# Nanobody changes at a helical site on a GPW/gp25 family protein

An exposed leucine sits on a helix of the target, a GPW/gp25 family protein, with largely nonpolar neighbours on one side and charged and polar ones on the other. The nanobody examined here was modelled across this boundary. All structures and binding outcomes were computed predictions, and none was measured.

Target sequence: MQIAFPYTFDANRSTALAIGPAHVRQMLEQLLFTMPGERVNRPDFGCGIQRMVFAPQSTEVMATLQALVESEIHRWMGDVISLRKLEVFSEDATLRVLLEYQLPRDNTVRAERFERTV

Starting nanobody: QVQLVESGGGLVQPGGSLRLSCVDSRSIEGTLIPNWYRQAPGKERELVAALVDDGYTKYADSVKGRFTISRDNAKNTVYLQMRDLKPEDTAVYYCNLVYKETYEFSPWGQGTQVTVSS

Residues were numbered sequentially along each chain, without an antibody numbering scheme. The leucine, target L68, initially touched binder I33 in CDR1, V52 in CDR2 and Y103 in CDR3. The binder's framework met target E60, A63 and T64, while CDR2 extended along the helix to target H74.

## 1. Positions 56 and 103

Changing Y to L at position 56 and Y to G at position 103 gave a mutant predicted to bind worse than the start. Binder Y56 had rested against target E70, S71 and H74. Binder Y103 had hydrogen-bonded to the backbone of target C47 and lain against R51, M52, L65 and L68. Without both rings the nanobody could not be placed reliably, and their separate contributions remained unresolved.

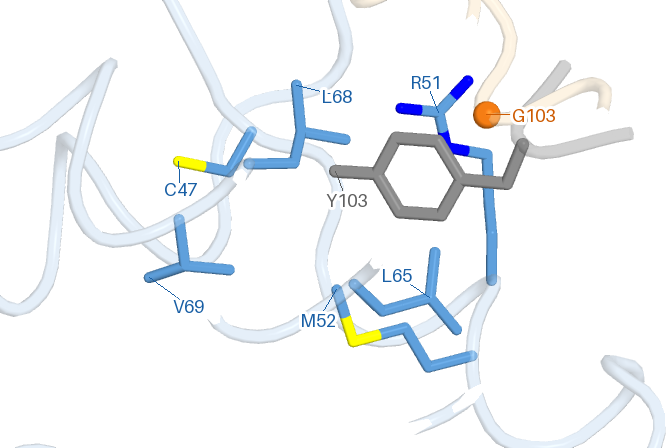
Y to G at position 103 near target C47, M52 and L68, with the old side chain gray, the new residue orange and target residues blue. In every panel, a dashed line is a polar contact in that particular model; the description keeps to bonds found in a majority of the models.

## 2. Positions 30 and 54

With G to R at position 30 and D to W at position 54, the nanobody was predicted to bind better and became the best design so far. Neither original residue had made steady contact, nor did the new R30. W54, however, spread its broad ring over target S71, H74 and R75, while binder V52 left target L68. The added surface may have helped, but neither change was made alone.

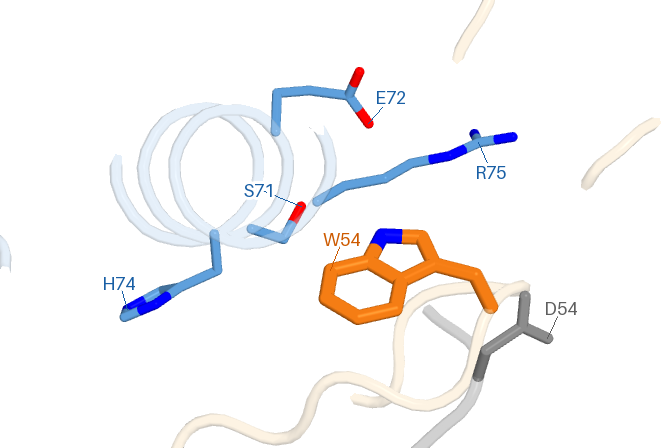
D to W at position 54, beside target S71, H74 and R75.

## 3. Position 33

A change of I to S at position 33 improved predicted binding and was kept. The serine only grazed target L68, against which isoleucine had packed. Elsewhere, binder K58, K100 and W108 gained contact with target E70, L68 and E60, respectively, and binder Y37 lost its hydrogen bond to the E60 backbone. A smaller side chain perhaps let the surrounding interface settle.

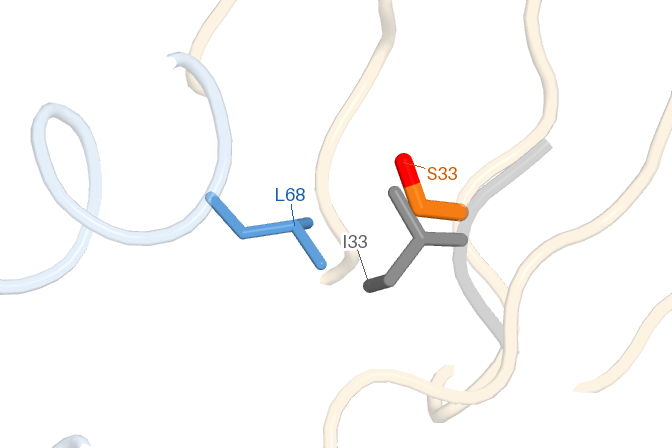
I to S at position 33, beside target L68.

## 4. Positions 35 and 56

The mutant combining N to S at position 35 with Y to F at position 56 was predicted to bind far worse than the best design so far. Residue 35 still brushed target T64, and F56 retained the tyrosine's packing partners. Binder K100 left target L68 and binder Y37 regained its backbone bond, but these small shifts did not explain so large a decline.

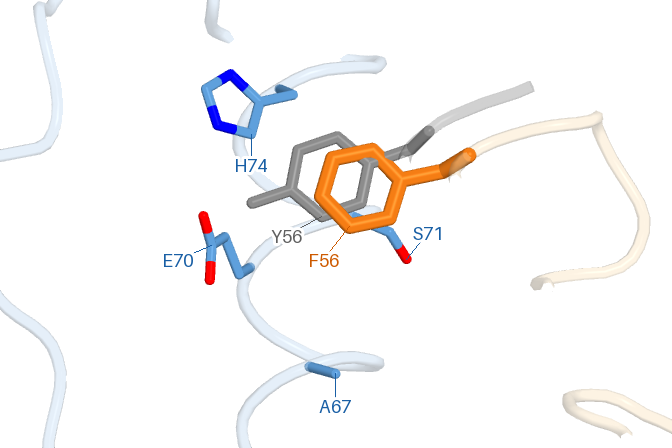
Y to F at position 56, beside target E70, S71 and H74.

## 5. Position 100

Predicted binding worsened after a change of K to L at position 100. This CDR3 lysine had lain against target L68 and formed a salt bridge with E72, although near the like charge of R75. Leucine made only a hydrogen bond through its backbone to target R51, which apparently did not compensate.

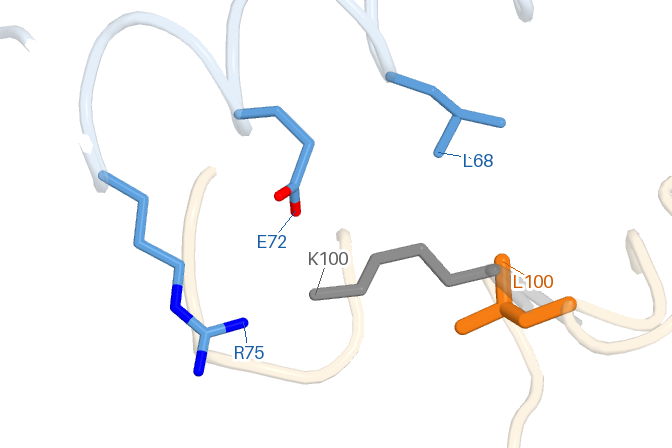
K to L at position 100, near target L68, E72 and R75.

## 6. Positions 33 and 100

Pairing S to I at position 33 with K to R at position 100 made predicted binding far worse. Arginine preserved the salt bridge to target E72 but not the contact with L68, which binder I33 again covered. Binder E44 also lost a hydrogen bond to target T59. Retaining the charge pair was evidently insufficient.

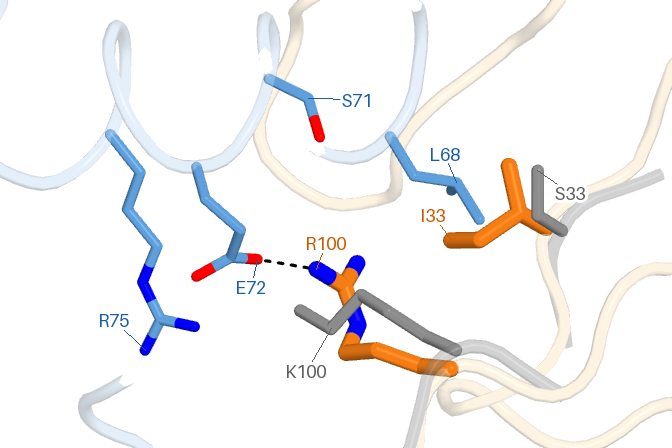
K to R at position 100 and S to I at position 33, near target L68 and E72.

## 7. Position 100

The mutant with K to G at position 100 was predicted to bind worse. Lacking a side chain, glycine gave up target L68 and E72 and scarcely reached R51. Lost contact or a more flexible loop could have been responsible.

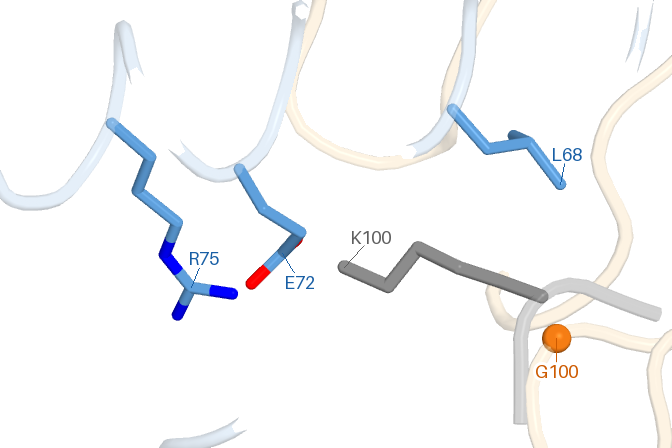
K to G at position 100, near target L68, E72 and R75.

## 8. Positions 33 and 103

Together, S to I at position 33 and Y to F at position 103 led to far worse predicted binding. I33 only skimmed target L68. F103 kept target M52, L65 and L68 but lost R51 and the bond to C47, while binder F105 withdrew from target T64 and L65. The tyrosine hydroxyl may have held CDR3 in place, although its effect was not isolated.

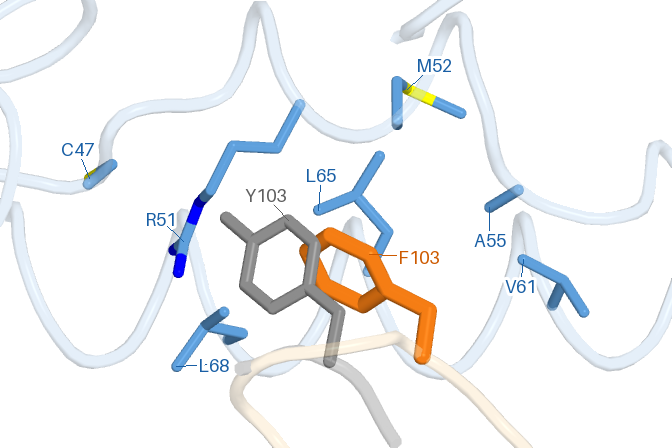
Y to F at position 103, among target C47, M52, L65 and L68.

## 9. Positions 52 and 100

Changing V to A at position 52 and K to E at position 100 left predicted binding about the same, and the pair was not adopted. Binder A52 lost target L68 and barely reached S71, to which binder W54 gained a hydrogen bond. E100 traded the lysine's contacts for a backbone bond to target R51. Removing repulsion from target R75 cannot alone explain this tolerance, since leucine and glycine had removed it too.

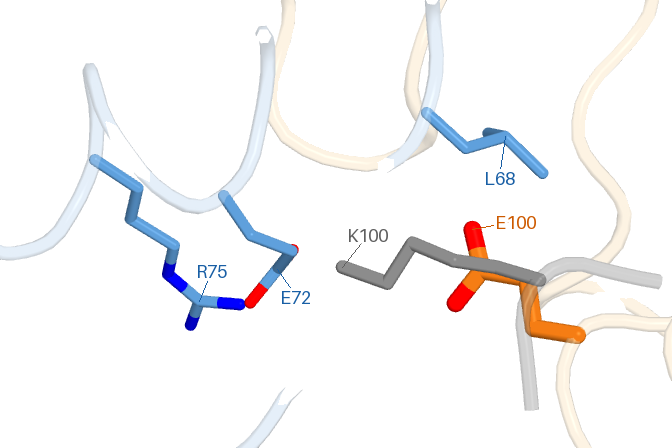
K to E at position 100, near target L68, E72 and R75.

## 10. Positions 34 and 98

A mutant bearing P to S at position 34 and V to T at position 98 was predicted to bind better, and both changes were carried forward. Residue 34 made no steady contact in either form, and threonine, similar in shape to valine, stayed against target L68. Binder L32 joined it there and W54 hydrogen-bonded to target S71, while binder K100 lost both target L68 and its salt bridge. Replacing proline may have let CDR1 rearrange, but the credit could not be divided.

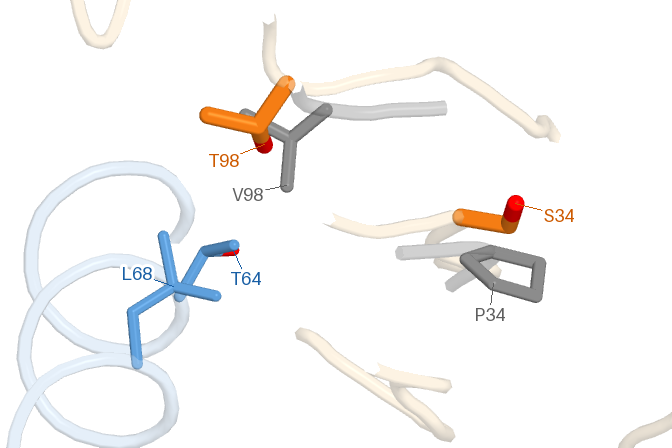
V to T at position 98 and P to S at position 34, with target T64 and L68.

## 11. Position 102

Better binding was predicted for T to N at position 102, making this the best design so far. Threonine had made no steady contact, and asparagine merely brushed target R51. Binder R45 and Y103 gained packing against target E60 and L68, respectively, while binder E101 lost its backbone bond to R51. The benefit was therefore probably indirect.

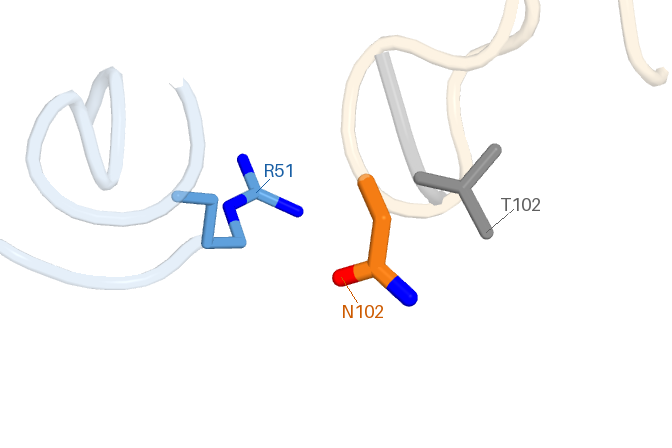
T to N at position 102, beside target R51.

## 12. Position 105

With F to W at position 105, the nanobody was predicted to bind worse. Both rings lay against target V61, T64 and L65, so the contacts offered no clear cause. The larger indole possibly fitted this mostly nonpolar patch less comfortably.

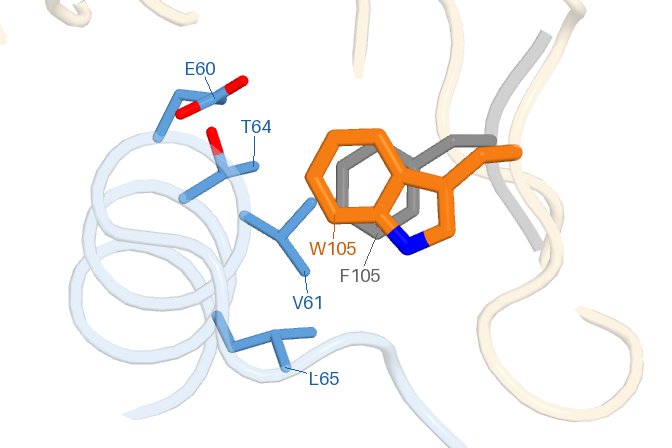
F to W at position 105, beside target V61, T64 and L65.

## 13. Positions 58 and 105

Far worse binding was predicted for K to N at position 58 combined with F to N at position 105. Binder K58 had touched target A67 and formed a salt bridge with E70, while binder F105 had covered the patch around target V61. No dependable binding arrangement emerged. Short, neutral and polar, asparagine was probably a poor substitute for either a charge or a hydrophobic ring.

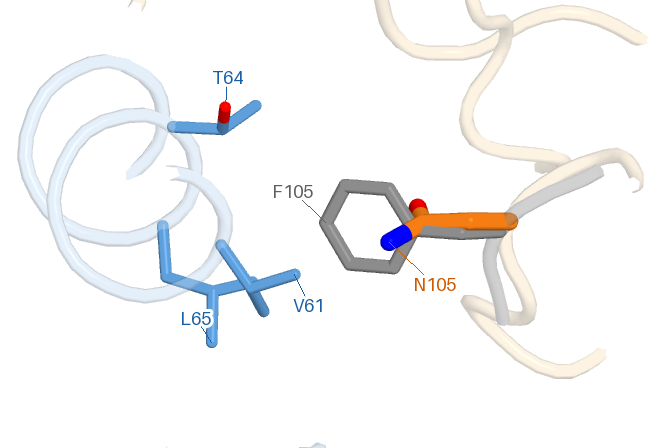
F to N at position 105, overlaid on the earlier design's pose, with target V61, T64 and L65.

## 14. Positions 33 and 54

The mutant carrying S to Y at position 33 and W to S at position 54 was predicted to bind far worse. Binder S33 had lightly touched target T64 and L68, and binder W54 had covered target S71, H74 and R75. The mutant's placement was uncertain, so crowding by tyrosine and loss of the indole both remained possible causes.

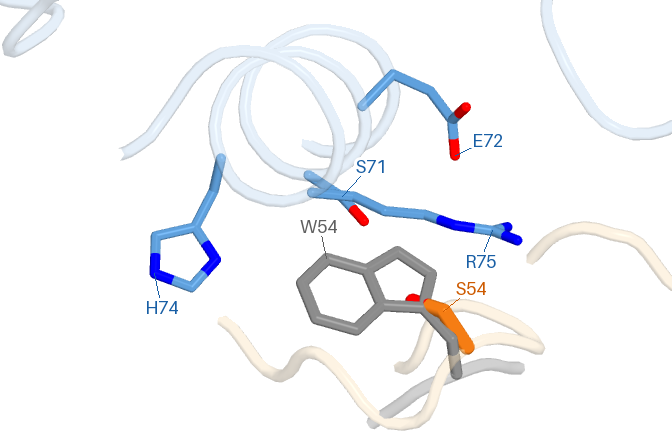
W to S at position 54, with target S71, H74 and R75.

## 15. Position 54

On its own, W to N at position 54 left predicted binding essentially unchanged, and tryptophan was retained. Asparagine lost the hydrogen bond and packing, only grazing target S71, E72 and R75. The ring thus appeared dispensable, suggesting that the second mutant had benefited from losing aspartate or acquiring R30.

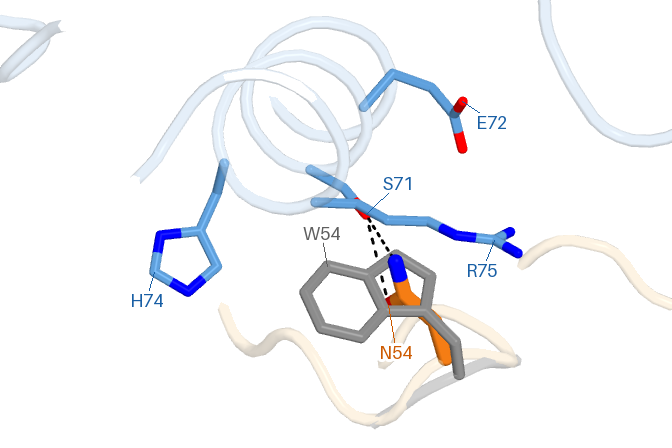
W to N at position 54, beside target S71, E72 and R75.

## 16. Positions 33 and 98

Predicted binding became far worse with S to D at position 33 and T to S at position 98. Both original residues had bordered target L68, and the mutant yielded no convincing complex. Aspartate may have placed a charge against the nonpolar leucine, while serine lacked a methyl group that could pack there.

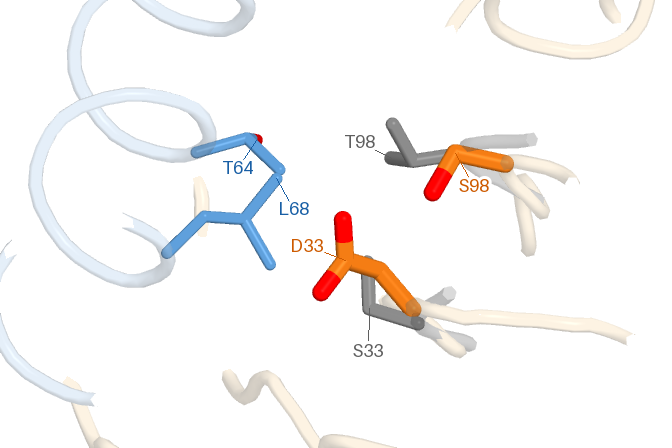
S to D at position 33 and T to S at position 98, overlaid on the earlier design's pose, with target T64 and L68.

## 17. Position 103

Changing Y to I at position 103 produced a mutant predicted to bind far worse. Isoleucine kept target R51 and M52 but lost L65, L68 and the bond to C47. Binder T98 and F105 also lost target L68 and V61, respectively, and new contacts from binder Y37 and E104 did not compensate. This single change suggested that hydrophobicity could not replace tyrosine's reach and hydroxyl.

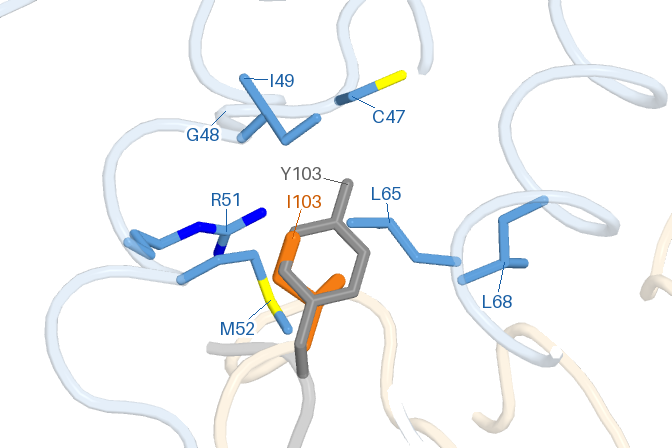
Y to I at position 103, among target C47, R51, M52, L65 and L68.

## 18. Positions 33 and 105

With S to G at position 33 and F to W at position 105, the nanobody was predicted to bind far worse. G33 barely met target L68, and W105 retained only target V61. Hydrogen bonds from binder E44 and W54 also disappeared. Because the tryptophan change alone had cost less, glycine probably added to the damage, perhaps by loosening CDR1.

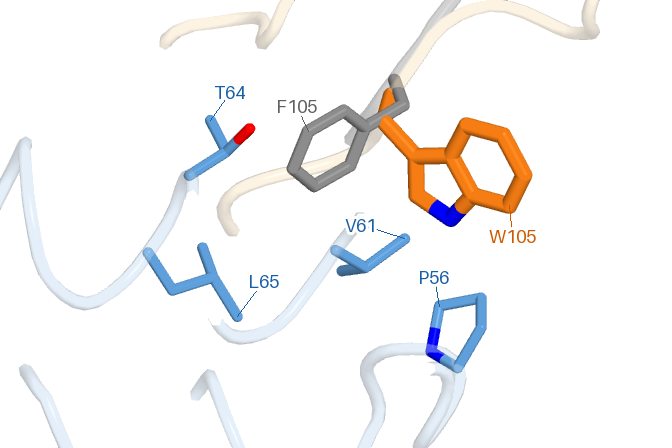
F to W at position 105, with target P56, V61, T64 and L65.

## The resulting design and the site's preferences

The eleventh mutant was the best overall and was predicted to bind far better than the start. It carried the new residues R30, S33, S34, W54, T98 and N102.

Final sequence: QVQLVESGGGLVQPGGSLRLSCVDSRSIERTLSSNWYRQAPGKERELVAALVDWGYTKYADSVKGRFTISRDNAKNTVYLQMRDLKPEDTAVYYCNLTYKENYEFSPWGQGTQVTVSS

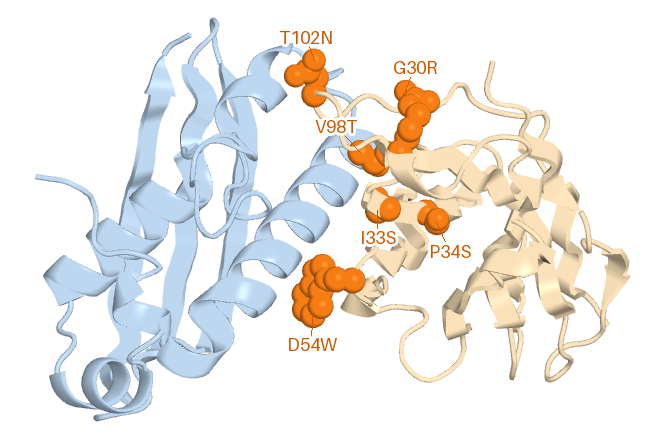
The final complex, with the target pale blue, the binder pale orange and side chains differing from the start as orange spheres.

The predictions favored an interface carried by aromatic residues in CDR3: tyrosine at 103, reaching from target L68 to the C47 backbone, and phenylalanine at 105, over target V61, T64 and L65. Every mutant that replaced either fared worse. Beside target L68, they favored a small, neutral serine at binder position 33, together with the S34 and T98 pair.

Binder Y56 and K58 supplied a hydrogen bond and a complementary charge to target E70, although neither was changed alone. Framework residues Y37, E44, R45, L47 and W108 covered the stretch from target T59 to T64 and were never varied. Position 54 accepted tryptophan or asparagine, and lysine at 100 was preferred to leucine or glycine, even though its salt bridge did not persist. The predictions argued against an aliphatic replacement at 103, a larger ring at 105 and, mostly on the evidence of paired changes, bulk, negative charge or glycine at 33.